Client: The target is SsrA-binding protein from Syntrophobacter fumaroxidans: MTKNKPSTAEKTRLICQNKKAYHDYDILEKFEAGIVLLGTEVKSLREGRANLKDSYARVRKGEVFLQGLHISPYTHASYNNHEPERVRKLLLHAHEIKRLTGKTQERGLALIPLKLYFSKGKVKVELALAQGKKLYDKRESIKRKEENRELDRLRKRRRQE

The starting minibinder is: GEDDEDDEDDEEIERLLREYIRQLRIALREAREQIREARRRLRAGGLGREERERALIDLETGEAYDELFEKELRRLERELRRMQ

Predicted complex (target, then binder):
């Protein structure tokens, strides 16, 4: 892709960035996704009022859902504002979804939004295929299972006493 | 047993998909309203340069979203029919 020409639509403009994601994950691959938004959400995003911290995407039945994105209510709307953390749908090409479906079924890979931005008048999401930096701790998982078993046993014995 | 609790996940995903289609229809209606409003302002005239440019941007973005959301809605309605 060569240079993008200017248009009457807004050029690329950052809305917010998920700084925590870069600390928590190794970024393997990046994708540009569209997102379905309500009018009040677009207005709030023009004011930069969004938070991507701890958000993530899931692929289910060939669709990509973004969970945990917070878009603040639009302050100048009197009625019919949006729910700030409603689940949102990401828009990707079919071949991208097929690729991500296979990848996210593999060991410990996650889909993490890195930033929101305006591009050619539309809101876009930079979505990352990412691997968590903190590896699974087998000892801690085993310890939790043993603690849960012992807790259940103690509850049974307390009832009989 | 089997740890395939994904049957509940499948029902929840279908519910999420149906809710998404409802919201997609709302977003499509809003995009079309944005187009109509932008066209009305442009036809009425009397806009300053900045106001005219904003109306053109609203028209272009509304048209882009109308196309994108209608295409997505048709695809999803087809997929729902295949599930039934």
């Amino acid at each position: 892709m060569t240079k993008n020409k200017p248009s009457t639509a807004e050029k690329t403009r950052l809305i917010c960035q998920n700084k925590k994601a870069y600390h928590d994950y190794d970024i393997l691959e990046k994708f540009e996704a569209g997102i379905v938004l309500l009018g009040t959400e677009v207005k709030s995003l023009r004011e930069g009022r969004a938070n991507l911290k701890d958000s993530y995407a899931r692929v289910r039945k060939g669709e990509v859902f973004l969970q945990g994105l917070h878009i603040s209510p639009y302050t100048h709307a009197s009625y019919n504002n949006h729910e700030p953390e409603r689940v949102r749908k990401l828009l990707l090409h079919a071949h991208e979804i097929k690729r991500l479906t296979g990848k996210t079924q593999e060991r410990g890979l996650a889909l993490i939004p890195l930033k929101l931005y305006f591009s050619k008048g539309k809101v876009k999401v930079e979505l990352a295929l990412a691997q968590g930096k903190k590896l699974y701790d087998k000892r801690e998982s085993i310890k939790r299972k043993e603690e849960n078993r012992e807790l259940d046993r103690l509850r049974k014995r307390r009832r009989q006493e | 047993g089997e740890d395939d609790e994904d049957d509940e996940d499948d029902e929840e995903i279908e519910r999420l998909l149906r809710e998404y289609i409802r919201q997609l229809r709302i977003a499509l209606r809003e995009a079309r309203e944005q187009i109509r409003e932008a066209r009305r302002r442009l036809r009425a005239g009397g806009l300053g340069r900045e106001e005219r440019e904003r109306a053109l941007i609203d028209l272009e973005t509304g048209e882009a979203y109308d196309e994108l959301f209608e295409k997505e809605l048709r695809r999803l309605e087809r997929e729902l029919r295949r599930m039934q």

Consultant: All structures and binding effects discussed here are predicted by computer, not measured at the bench.

Client: The first candidate changes binder Thr61 to Lys. The threonine rests against target Gly121. What happens?

Consultant: Predicted affinity falls, so the start remains the running best. The candidate cannot be placed reliably on the target. A long, positive side chain may be unwelcome near target Lys120 and Lys122.

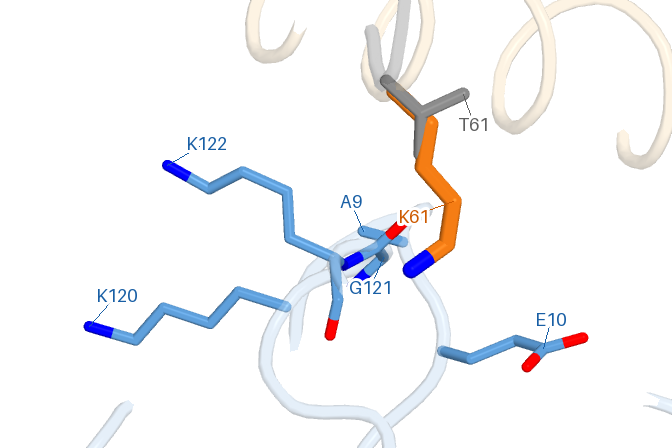
Thr61 to Lys, overlaid on the earlier pose, with the old side chain gray, the new one orange and target residues, including Lys120, Gly121 and Lys122, blue. Dashes in these pictures mark polar contacts in a single prediction; some don't hold up in repeat predictions, and the text doesn't count them.

Client: What about Gln23 to Trp? The glutamine lies against target Arg86 and hydrogen-bonds to it.

Consultant: Predicted affinity holds level, and Gln23 stays. Tryptophan touches target Leu38 and Arg86, and binder Glu12 gains a salt bridge to target Arg60. But the hydrogen bond goes and binder Ile26 loses Leu38, so gains and losses may cancel.

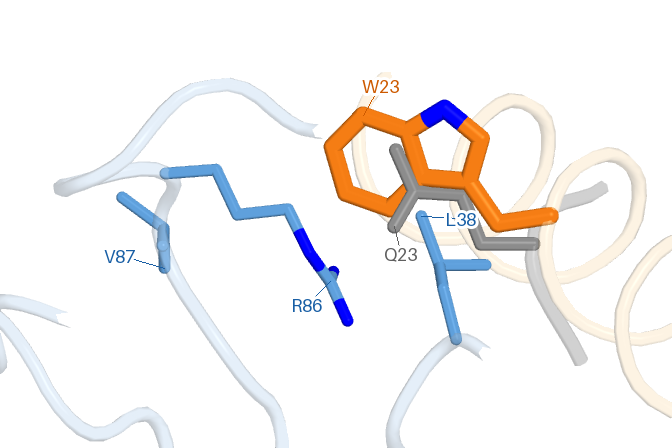
Gln23 to Trp beside target Leu38, Arg86 and Val87.

Client: Binder Leu68 sits against target Leu91. How does Leu68 to Tyr fare?

Consultant: It brings a fall in predicted affinity, with no dependable bound structure. The larger, polar-tipped ring probably fits poorly where two leucines meet.

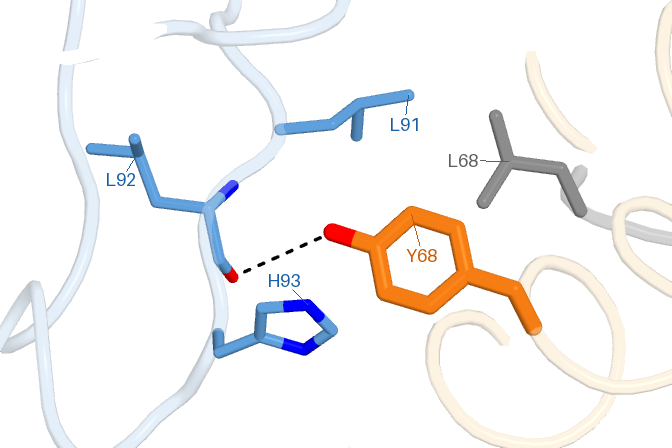
Leu68 to Tyr with target Leu91, Leu92 and His93.

Client: And Glu72 to Asn? The glutamate forms a salt bridge with target Lys89 but lies near the like-charged target Glu63.

Consultant: Predicted affinity falls. The new contacts are uncertain, but a neutral side chain cannot keep the salt bridge, which may matter more than relief from repulsion.

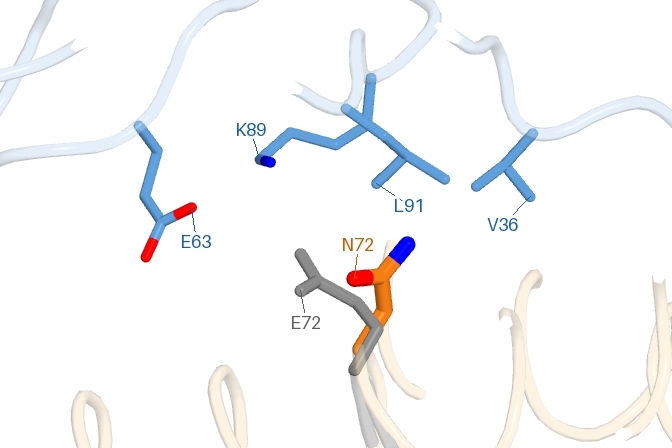
Glu72 to Asn, overlaid on the earlier pose, near target Glu63, Lys89 and Leu91.

Client: This candidate pairs Asp58 to Gly with Arg75 to Val. The aspartate makes a salt bridge to target Arg46, and the arginine makes one to target Glu63, close to the positive Lys89.

Consultant: Together they make predicted affinity fall, and no trustworthy pose emerges. Removing both salt bridges is a plausible cause, and glycine may also destabilize the helix, but the two effects cannot be separated.

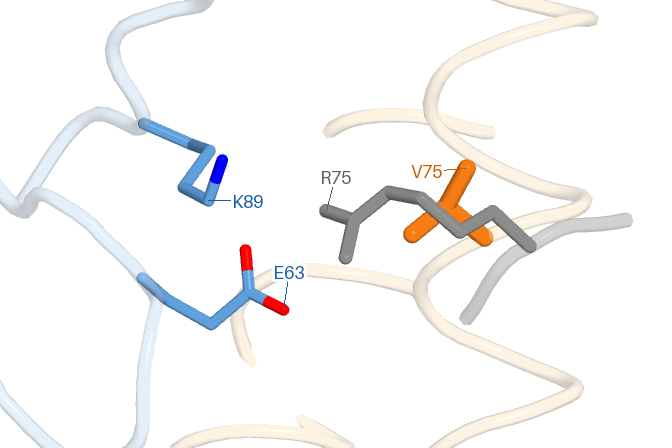
Arg75 to Val, overlaid on the earlier pose, with target Glu63 and Lys89.

Client: Glu79, on the binder's second helix, has no lasting target contact. What does Glu79 to Lys do?

Consultant: Predicted affinity rises, making this the running best. Lysine forms a salt bridge with target Glu63 and a hydrogen bond to the backbone of target Lys61, so the charge reversal seems to suit its acidic neighbor. Elsewhere, binder Leu17 reaches target Phe65, while binder Tyr65 loses its hydrogen bond to the backbone of target Val123.

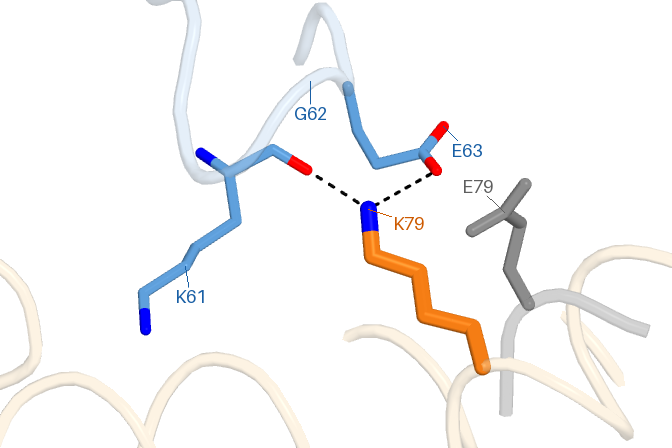
Glu79 to Lys beside target Lys61, Gly62 and Glu63.

Client: With Lys79 carried forward, what about Tyr20 to Leu? The tyrosine contacts target Val36 and Lys89.

Consultant: Predicted affinity is essentially unchanged, so Tyr20 stays. Leucine touches target Phe65 and Lys89 in a shifted pose. Binder Ile13 replaces Leu17 against Phe65, binder Ala64 meets target Lys122, and Tyr65 regains its hydrogen bond. It looks like an even trade.

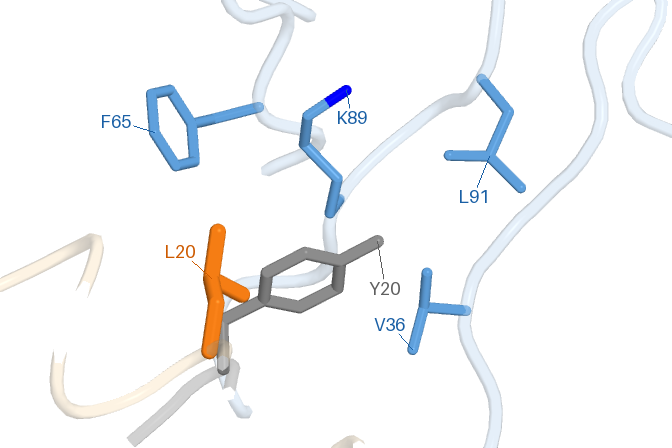
Tyr20 to Leu among target Val36, Phe65, Lys89 and Leu91.

Client: Binder Leu24 leans on target Val36. What follows from Leu24 to Asn?

Consultant: Predicted affinity falls sharply, and the binder's placement becomes uncertain. A polar amide is probably a poor partner for valine, since burying it costs hydrogen bonds to water that the valine side chain cannot replace.

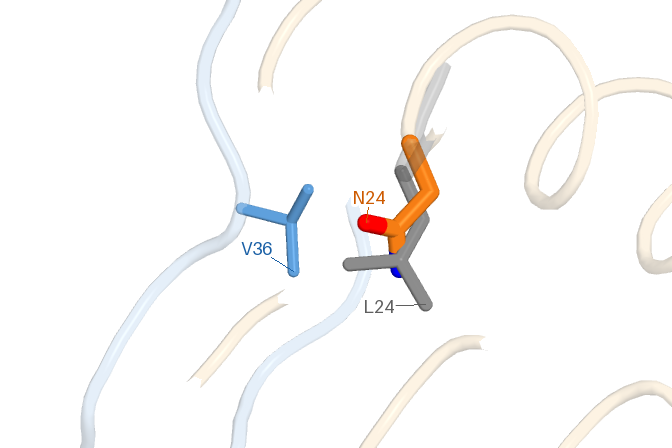
Leu24 to Asn next to target Val36.

Client: How about Ile13 to Leu with Arg75 to Ala? The isoleucine touches target Arg60 and Lys61, and the arginine pairs with target Glu63.

Consultant: There is a steep fall in predicted affinity, without a reliable pose. Both candidates lacking Arg75 do worse, hinting that its salt bridge matters, but each carries another substitution that could be responsible.

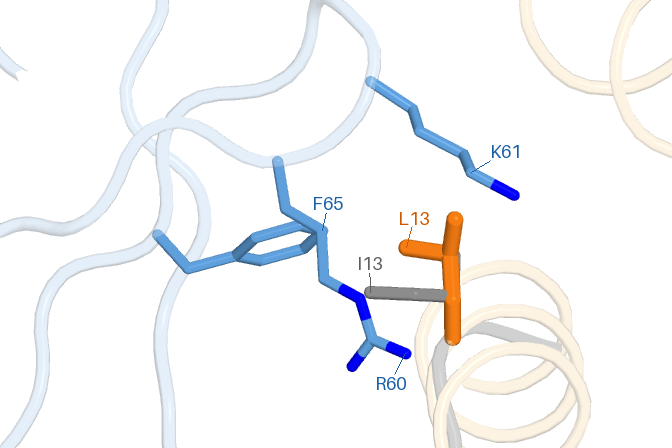
Ile13 to Leu with target Arg60, Lys61 and Phe65.

Client: Now take Ile13 to Phe with Glu30 to Gln. Ile13 has those same contacts, and in the running best Glu30 only grazes target Leu37, Leu38 and Gly39.

Consultant: Predicted affinity rises, and both join the running best. Phenylalanine spans target Arg60, Lys61, Glu63 and Phe65, while glutamine hydrogen-bonds to the Gly39 backbone. Binder Asp9 and Tyr65 gain hydrogen bonds to target Arg60 and Val123, and binder Glu72 meets target Leu91, though Leu17 leaves Phe65. The broader ring, the amide's ability to donate a hydrogen bond, or both may help.

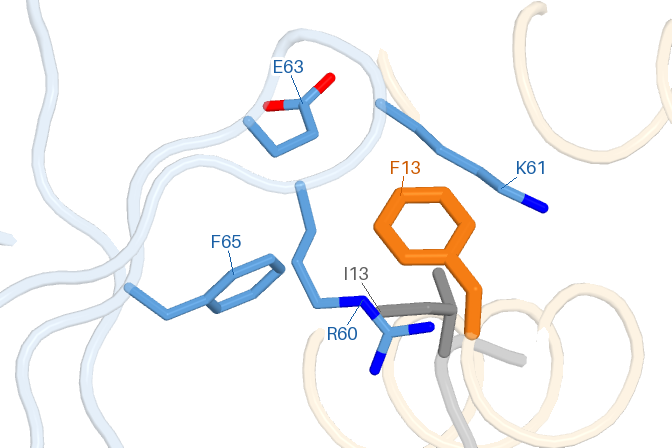
Ile13 to Phe with target Arg60, Lys61, Glu63 and Phe65.

Client: Binder Tyr20 still touches target Val36 and Lys89. What about Tyr20 to Ile?

Consultant: This gives a rise in predicted affinity and is carried forward. Isoleucine nestles against target Phe65 and Lys89. Leucine reaches the same residues without benefit, so the contacts alone do not explain it. Isoleucine's branching, or the changed background with Phe13 and Gln30, could matter.

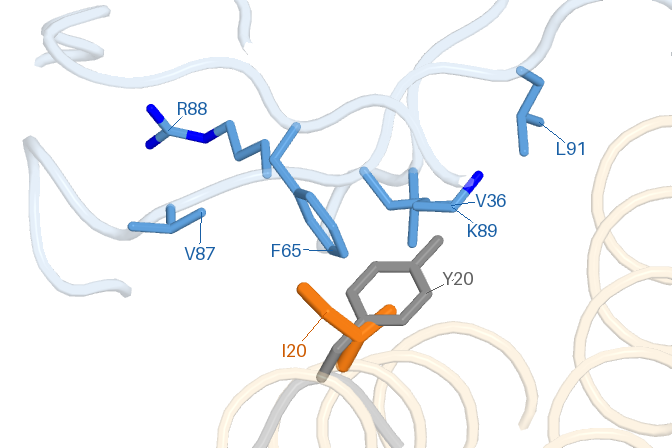
Tyr20 to Ile among target Val36, Phe65, Val87 and Lys89.

Client: And Leu42 to His, where the binder's leucine has no stable contact with the target?

Consultant: Predicted affinity hardly moves, and Leu42 stays. Histidine finds no steady partner either, although binder Glu12 gains a salt bridge to target Arg60.

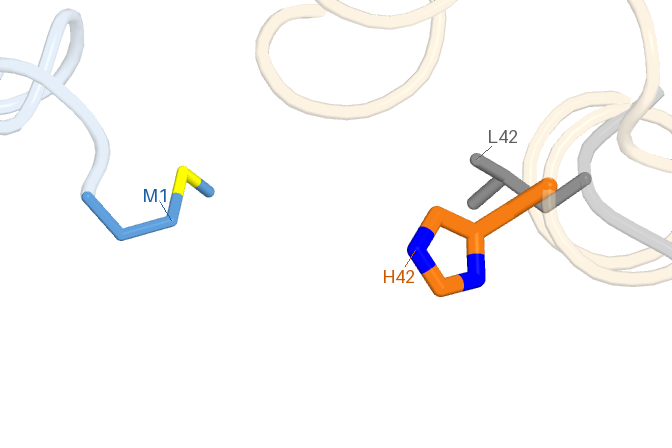
Leu42 to His with target Met1.

Client: Another candidate combines Gln23 to Ile and Phe69 to Tyr. The glutamine hydrogen-bonds to target Arg86, and the phenylalanine rests on target Val36.

Consultant: Predicted affinity stays about the same, so this pair is not adopted. Isoleucine lies against target Leu38 and Arg86 without the hydrogen bond. Tyrosine keeps Val36 and adds a hydrogen bond to the backbone of target Leu37. The substitutions could each be neutral or could offset one another.

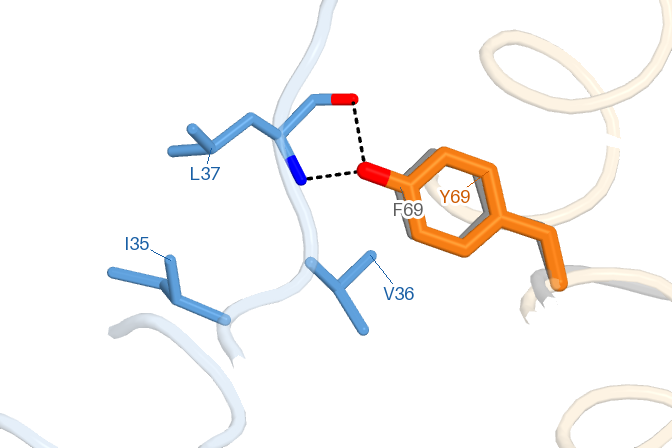
Phe69 to Tyr beside target Ile35, Val36 and Leu37.

Client: What about Leu42 to Tyr, again replacing that unengaged leucine?

Consultant: No real change in predicted affinity, and the running best stands. Tyrosine also makes no lasting contact, suggesting this position lies outside the interface. Elsewhere, binder Ile20 touches target Arg88, and binder Asp9 loses a salt bridge to target Lys61.

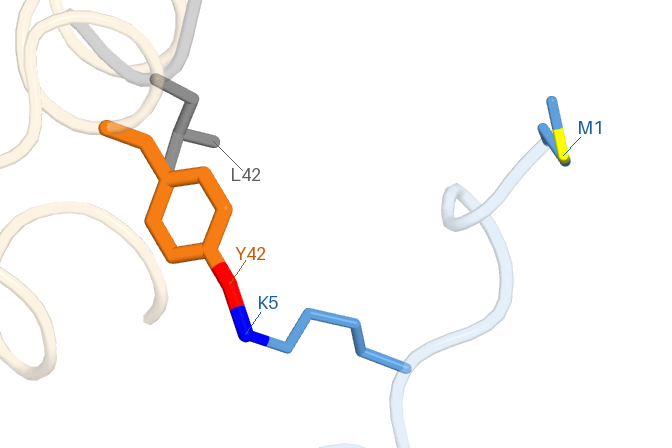
Leu42 to Tyr with target Met1 and Lys5.

Client: And Gln23 to Ile with Thr61 to Gln? The old residues contact target Arg86 and Gly121, respectively.

Consultant: Predicted affinity rises, and both are kept. Isoleucine again covers target Leu38 and Arg86, while the new glutamine hydrogen-bonds to target Arg46 and the Gly121 backbone. A neutral amide can both accept and donate hydrogen bonds, which may suit this basic patch better than lysine does. Neither substitution appears alone, however, so the credit belongs to the pair.

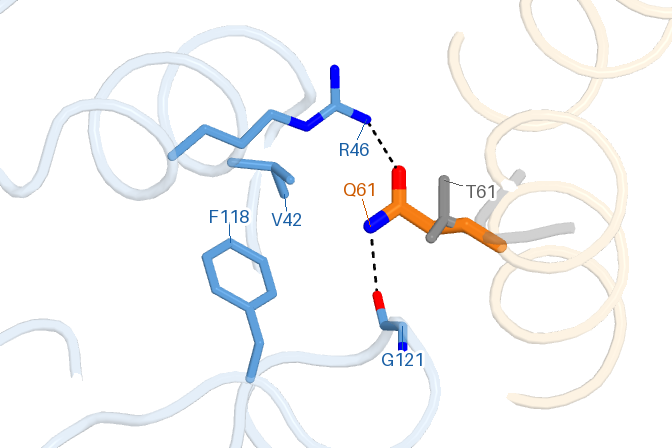
Thr61 to Gln among target Val42, Arg46, Phe118 and Gly121.

Client: Which design is best overall?

Consultant: That last candidate, with predicted affinity far above the start and a confidently modelled interface. It carries Ile13 to Phe, Tyr20 to Ile, Gln23 to Ile, Glu30 to Gln, Thr61 to Gln and Glu79 to Lys: GEDDEDDEDDEEFERLLREIIRILRIALRQAREQIREARRRLRAGGLGREERERALIDLEQGEAYDELFEKELRRLERKLRRMQ

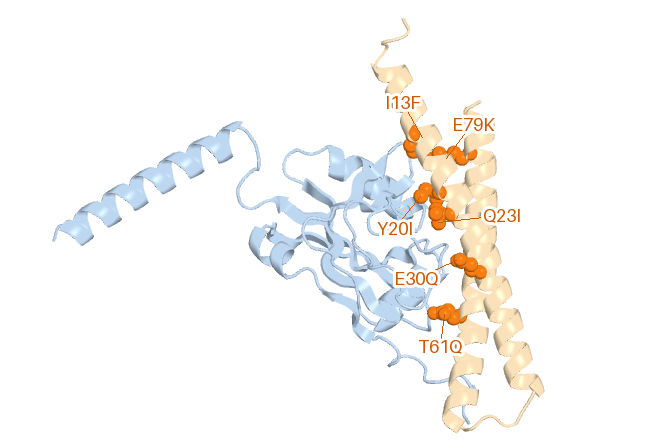
The final complex, with the target pale blue, the binder pale orange and side chains that differ from the start as orange spheres.

Client: So what does this target want from a binder?

Consultant: The predictions favor a nonpolar center: binder Leu24 and Phe69 on target Val36, Leu68 on target Leu91, and Ile20 against target Lys89. Around it they favor complementary charges, with binder Glu72 facing target Lys89, Lys79 and probably Arg75 facing target Glu63, and possibly Asp58 facing target Arg46. As pairs, they also favor aromatic Phe13 with Gln30 and aliphatic Ile23 with Gln61, both amides reaching the target's backbone.

They argue against a small polar residue at binder position 24, tyrosine at 68, lysine at 61 and stripping away those salt bridges. Position 42 appears to offer little.